# A Minibinder at the Strand Edge of a CBS Domain

A phenylalanine lies beside an exposed strand edge of the target, a CBS domain-containing protein from the Bacteroidota/Chlorobiota group. The binder is a 66-residue miniprotein.

Target: MKITDILNQRGETVFTVKTDSSAIDAVSIMDKNKVGAVIVLDKKGNVAGILSERDVLYKCYNSGVELKNQTVDNLMTGVEDILIGKIDSTAHDLMNVMLYRKVRHLPVIENEQIVGMLSVEDIMKMMLDSYENESHQLREYIKNPFGVHIYEGNKKKP

Starting binder: GLEVIIIPVDDDEGHSIIIIVTDDDGNVYVFEVYLDDPADKYEIDINVRQTKDGRIVVLATITPKN

A model of the two together, with the target as the first chain:
Amino acid sequence: MKITDILNQRGETVFTVKTDSSAIDAVSIMDKNKVGAVIVLDKKGNVAGILSERDVLYKCYNSGVELKNQTVDNLMTGVEDILIGKIDSTAHDLMNVMLYRKVRHLPVIENEQIVGMLSVEDIMKMMLDSYENESHQLREYIKNPFGVHIYEGNKKKP
Amino acid sequence: GLEVIIIPVDDDEGHSIIIIVTDDDGNVYVFEVYLDDPADKYEIDINVRQTKDGRIVVLATITPKN
Repeated sequence: MKITDILNQRGETVFTVKTDSSAIDAVSIMDKNKVGAVIVLDKKGNVAGILSERDVLYKCYNSGVELKNQTVDNLMTGVEDILIGKIDSTAHDLMNVMLYRKVRHLPVIENEQIVGMLSVEDIMKMMLDSYENESHQLREYIKNPFGVHIYEGNKKKP
Repeated sequence: GLEVIIIPVDDDEGHSIIIIVTDDDGNVYVFEVYLDDPADKYEIDINVRQTKDGRIVVLATITPKN
């Protein structure tokens, strides 16, 4: 399964902010547009990093800083630390990298240009949908991966 | 080229901009960016790209005006 099968075939919007943008404004963009991350650009238009909901949560919590006083560059994951997917990668390879590196959002590039943003949820939904018609056993495993039976009174629940 | 039209929308449901992209074959692609305030409160930069397989990608940079 290729990444192009997961990306919206008609197209997509990728949201960006600048390094000196306020963190509150970046969070507002994420909330209003229902995205979990934005790409951060420097003043030259080059990728400086990525700011995710998790970056905001953990950096404000761990450092004790107030969100209202922060710029994006103070909270972002810088370009030296971000993971970038190539459009010709497979979904399984990117999922493995995202899980092991604990990264939930991944910019996608083609010819050194940003062409999308993937979430772990996007990849998981596509893989589940592709297995649905031919992978009955796998679908049952996903629903009950630990084989847990739930009872109500003396009756077993599905 | 790509032709790009940007239409601000301010109504009872909120604030947005509509981005309409037309390619050389006449195909039309529509994107929407949601805002907290009317579009004239922002500097909005729209960069439109087309992938090798023909997908339209809109990079929207949104910066509130001072």

The binder's fifth strand pairs with the backbone of target Glu12, Val14 and Thr16, while its third strand reaches Phe15 and the helix bearing Lys32. All structures and binding changes here are computed, and none is confirmed by measurement. Each mutant is made from, and compared with, the current lead, initially the starting binder.

## 1. p.Leu35Trp

The substitution p.Leu35Trp is disfavored by the calculation. Leucine, on the third strand, only grazes target Lys32. The mutant has no reliable pose, so crowding by the larger indole is just a possibility.

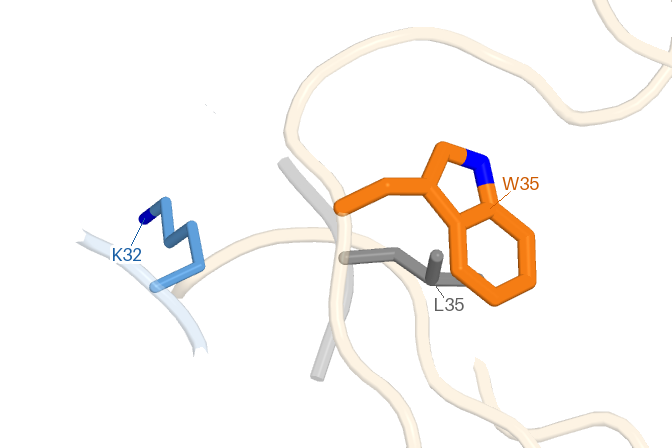
Binder p.Leu35Trp near target Lys32, with the old side chain gray, the new one orange and target residues blue. In every panel, a dashed line is a polar contact in that particular model; the text counts only contacts that most of the models share.

## 2. p.Ala60Lys

With p.Ala60Lys, predicted affinity decreases sharply. Alanine's backbone pairs with target Val14 and Thr16, whereas the mutant cannot be placed with confidence. A long, charged side chain may be hard to accommodate at this strand junction.

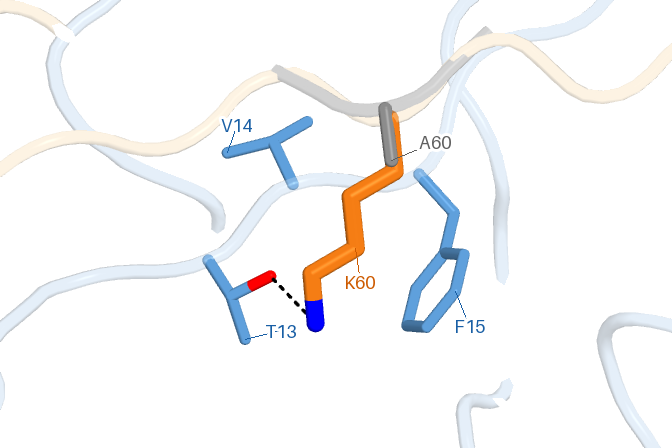
Binder p.Ala60Lys beside target Thr13, Val14 and Phe15.

## 3. p.Ala60Val

The p.Ala60Val mutant comes out about level in the prediction. Valine keeps the backbone pairing and adds packing against target Thr13 and Phe15, but binder Val58 loses Thr13, perhaps offsetting the gain.

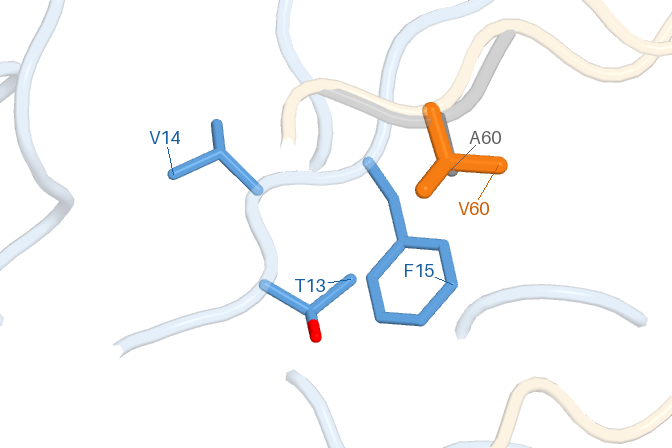
Binder p.Ala60Val beside target Thr13, Val14 and Phe15.

## 4. p.Arg55Asn

Predicted affinity decreases with p.Arg55Asn. Arginine, on the fifth strand, lies against target Leu7 and Gln9, hydrogen-bonds to the backbone of Asn8 and Val115, and forms a salt bridge with Glu12. The shorter, neutral asparagine reaches only Asn8, suggesting that length or charge matters.

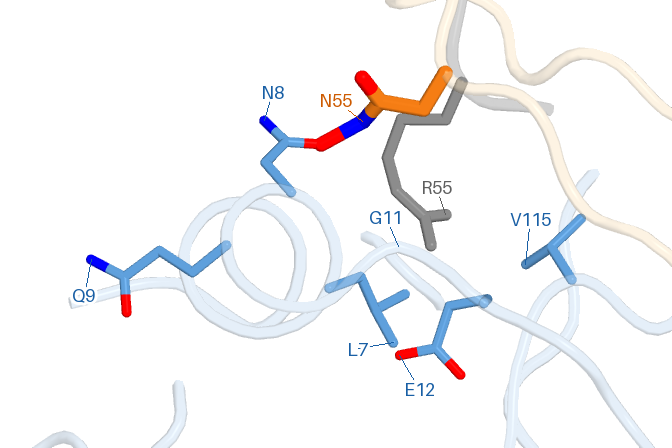
Binder p.Arg55Asn with target Leu7, Asn8, Gln9, Gly11, Glu12 and Val115.

## 5. p.Leu59Phe and p.Ala60Pro

Together, p.Leu59Phe and p.Ala60Pro are favored by the calculation, and this mutant becomes the current lead. Phenylalanine retains leucine's contacts with target Val14 and Thr16 and extends to Ile114. Proline, lacking an amide hydrogen, gives up the bond to Val14 but keeps Thr16 and rests against Thr13 and Phe15.

Binder Arg55 loses its bond to target Asn8, and binder Ile62 loses Thr16 and Ile29. Added nonpolar packing may outweigh these costs, though neither substitution can be credited alone.

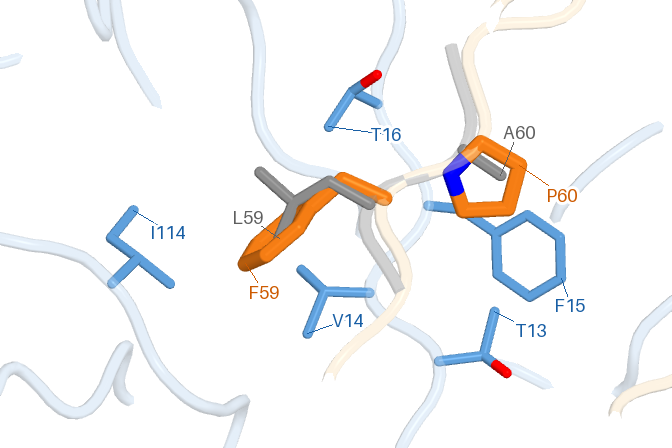
Binder p.Leu59Phe and p.Ala60Pro with target Thr13, Val14, Phe15, Thr16 and Ile114.

## 6. p.Phe31Met and p.Phe59Tyr

The pair p.Phe31Met and p.Phe59Tyr comes out far behind in the prediction. No dependable pose remains. Methionine removes a ring that covers target Gly11 and Glu12, while tyrosine brings a hydroxyl to the largely nonpolar patch around Val14 and Ile114. Either could be responsible.

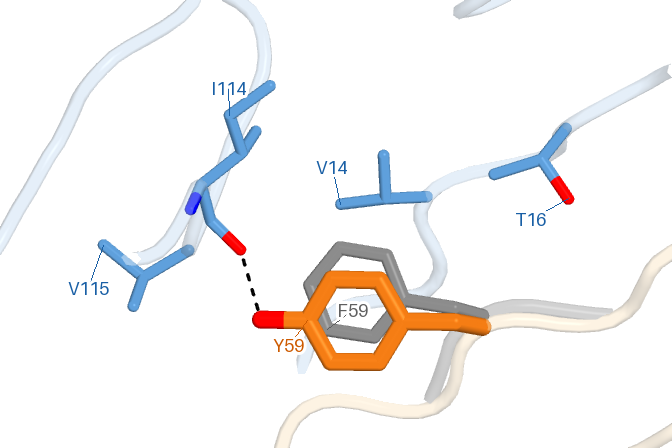
Binder p.Phe59Tyr with target Val14, Thr16, Ile114 and Val115.

## 7. p.Phe31Leu and p.Glu32Leu

Combining p.Phe31Leu with p.Glu32Leu greatly decreases predicted affinity. Binder Leu31 touches target Gly11 but no longer Glu12, while position 32 only skims Asn33 before and after. Binder Arg55 and Val58 lose target Gln9 and Thr13, respectively. The missing flat ring is a plausible, unisolated cause.

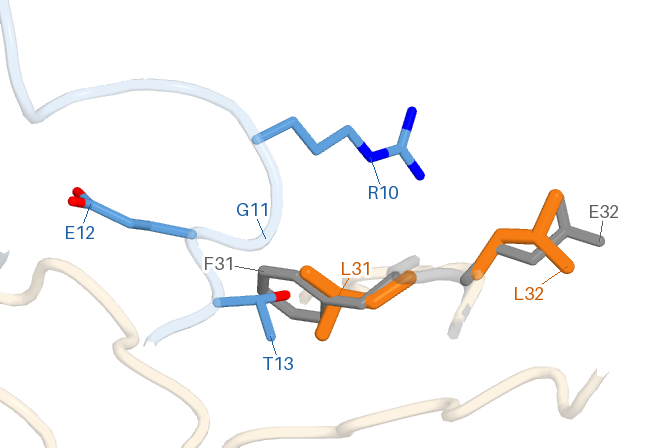
Binder p.Phe31Leu and p.Glu32Leu near target Arg10, Gly11, Glu12 and Thr13.

## 8. p.Val30Thr

Predicted affinity increases with p.Val30Thr, which joins the current lead. Neither side chain at this third-strand position contacts the target steadily. Binder Val57 gains packing against target Glu12, so the effect may be indirect.

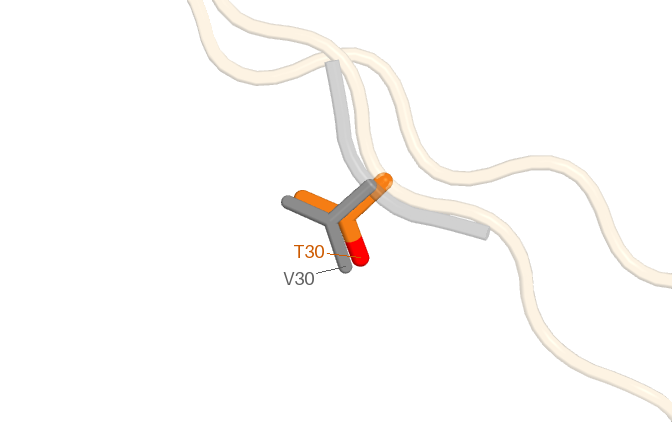
Binder p.Val30Thr, with no target residue close enough to draw.

## 9. p.Pro64Lys

The substitution p.Pro64Lys leaves predicted affinity essentially unchanged. Both residues lean on target Asp25 at the end of the fifth strand, and lysine forms no salt bridge. Binder Ile62 gains target Phe15 and Ile29, while binder Val57 loses Glu12.

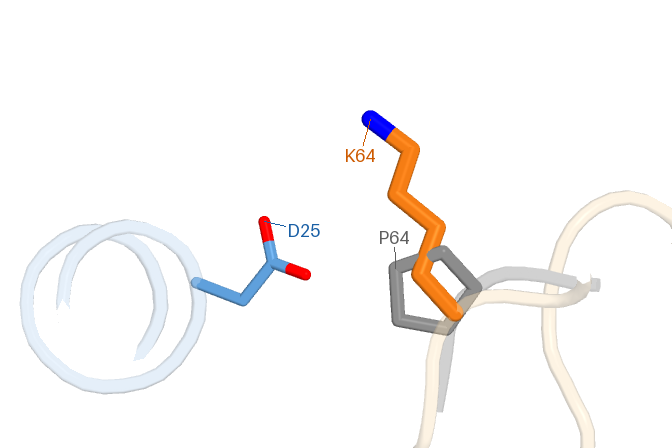
Binder p.Pro64Lys beside target Asp25.

## 10. p.Phe31Tyr and p.Arg49Met

The calculation disfavors p.Phe31Tyr with p.Arg49Met. Tyrosine merely brushes target Glu12 and Thr13, losing phenylalanine's packing. Methionine, on the fourth strand, meets Gln113 and Val115 but cannot replace arginine's hydrogen bond to the Ile114 backbone. Binder Lys52 also loses its bond to target Glu110, and binder Val58 leaves Thr13. Both substitutions may contribute.

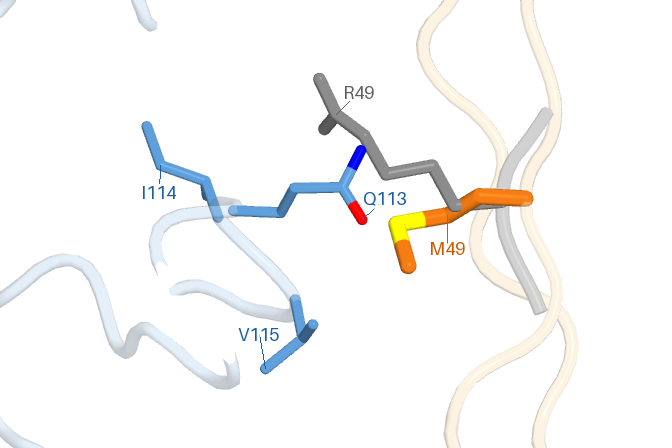
Binder p.Arg49Met with target Gln113, Ile114 and Val115.

## 11. p.Asp36Glu and p.Val57Asp

Predicted affinity decreases steeply with p.Asp36Glu and p.Val57Asp. The mutant's pose is uncertain. Lengthening the binder's loop aspartate could upset its hydrogen bond to target Ser28 and salt bridge with Lys32. Replacing valine puts a negative charge near target Glu12 and nonpolar Val115, probably a poor match.

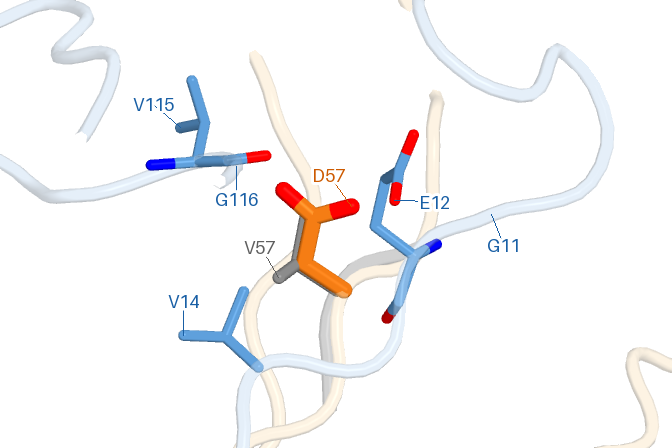
Binder p.Val57Asp, laid onto the earlier design's pose, with target Gly11, Glu12, Val14, Val115 and Gly116.

## 12. p.Val57His

The p.Val57His mutant falls far behind in the prediction. Histidine trades valine's contacts with target Glu12 and Val115 for packing on Leu7 and Gly11 and a bond to the Leu7 backbone. Binder Phe31, Arg49 and Thr51 all lose packing, suggesting that the larger, polar ring unsettles the surrounding fit.

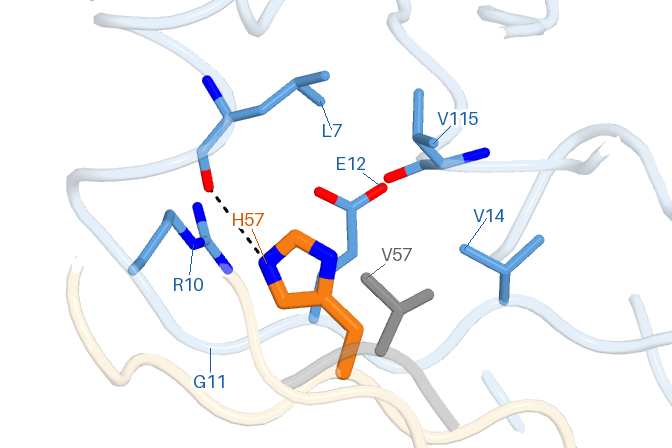
Binder p.Val57His with target Leu7, Arg10, Gly11, Glu12, Val14 and Val115.

## 13. p.Lys52Ile and p.Arg55Gln

With p.Lys52Ile and p.Arg55Gln, predicted affinity decreases. In the binder's loop, isoleucine preserves lysine's packing and backbone bond with target Glu110. Glutamine loses Gln9 but bonds to the backbone of Leu7 and Asn8 and touches Gly11. The contacts do not explain the decline, although both substitutions remove positive charge near target glutamates.

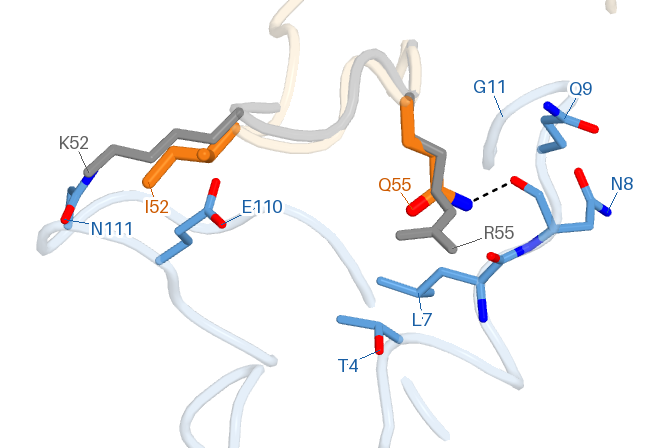
Binder p.Lys52Ile and p.Arg55Gln with target Thr4, Leu7, Asn8, Gln9, Gly11, Glu110 and Asn111.

## 14. p.Tyr34Arg and p.Ile56Gln

The pair p.Tyr34Arg and p.Ile56Gln is strongly disfavored by the calculation. No trustworthy pose emerges. Tyrosine lies against target Lys32 and Asn33, where arginine might meet charge repulsion. Isoleucine pairs with target Glu12 through its backbone, and glutamine may support that strand less well.

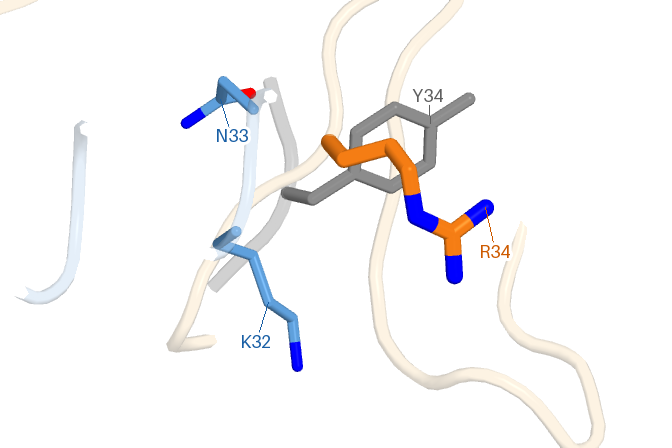
Binder p.Tyr34Arg beside target Lys32 and Asn33.

## 15. p.Leu35Ile and p.Ile56Met

The prediction barely distinguishes p.Leu35Ile with p.Ile56Met from the current lead. Position 35 stays peripheral, and methionine maintains the backbone pairing with target Glu12. Binder Ile62 gains target Ile29 as binder Val57 loses Glu12. These conservative nonpolar exchanges appear tolerated.

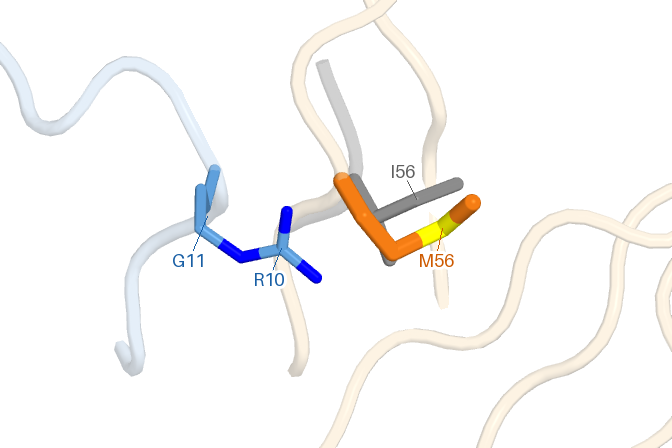
Binder p.Ile56Met near target Arg10 and Gly11.

## 16. p.Val57Ile and p.Pro60Ile

The mutant carrying p.Val57Ile and p.Pro60Ile comes out behind in the prediction. Binder Ile57 keeps target Val115 but loses Glu12, and binder Ile60 restores the Val14 bond but loses Thr13. Despite gains at binder Arg55 and Ile62, Lys52 releases target Glu110 and Val58 leaves Thr13. Extra bulk at either position may shift the fit.

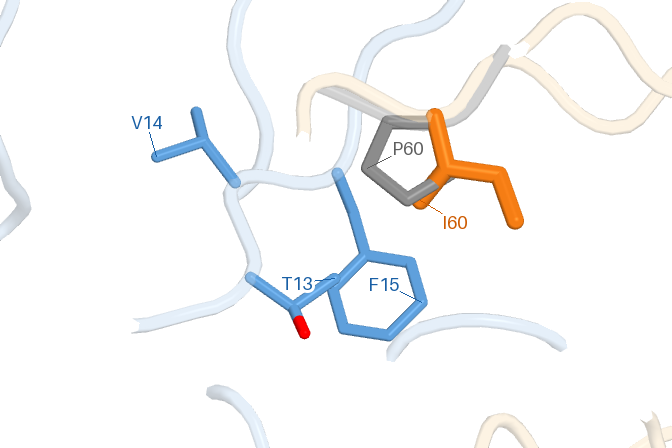
Binder p.Pro60Ile beside target Thr13, Val14 and Phe15.

## 17. p.Ile7Glu

The substitution p.Ile7Glu is favored by the calculation and enters the current lead. This first-strand position has no persistent target contact with either residue, so the contacts leave the gain unexplained.

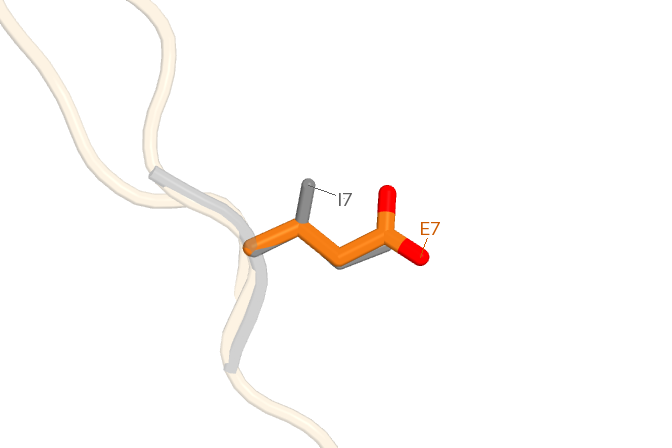
Binder p.Ile7Glu, with no target residue close enough to draw.

## 18. p.Lys52Tyr

Predicted affinity holds roughly steady with p.Lys52Tyr, and the current lead stands. Tyrosine loses lysine's packing against target Glu110 but keeps the backbone hydrogen bond, suggesting that this side chain and its charge matter little.

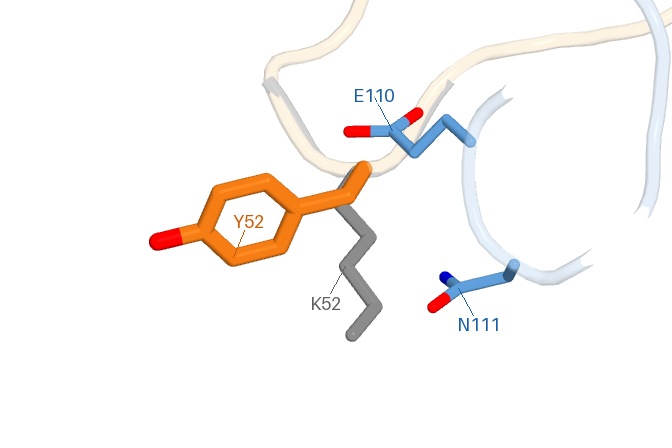
Binder p.Lys52Tyr near target Glu110 and Asn111.

## What the target asks of a binder

The best design carries p.Ile7Glu, p.Val30Thr, p.Leu59Phe and p.Ala60Pro. It comes out far ahead of the starting binder in the prediction, with a confidently modelled interface.

Final binder: GLEVIIEPVDDDEGHSIIIIVTDDDGNVYTFEVYLDDPADKYEIDINVRQTKDGRIVVFPTITPKN

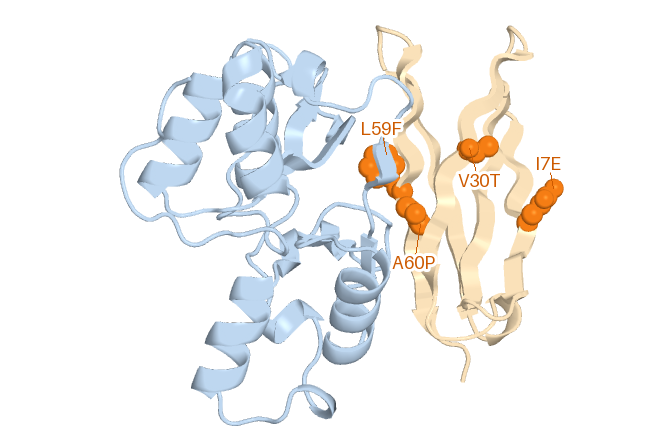
The final complex, with the target pale blue, the binder pale orange and side chains that differ from the start as orange spheres.

The predictions favor a binder strand, spanning positions 56 to 60, that pairs with target Glu12, Val14 and Thr16. Along it they favor a small nonpolar Val57 against target Val115, and Phe59 together with compact Pro60, covering target Ile114 and Phe15. Arg55 fares better than shorter, neutral amides.

On the flanks, the predictions support keeping binder Phe31 over target Gly11 and Glu12, Tyr34 and Asp36 at target Lys32, and Arg49 at the Ile114 backbone, although these change only in paired substitutions. Binder positions 52 and 64 tolerate variation, and polar Glu7 and Thr30 are favored without steady target contact.

The changes to avoid, by these predictions, are lysine at binder position 60, tryptophan at 35, and larger or charged side chains at 57.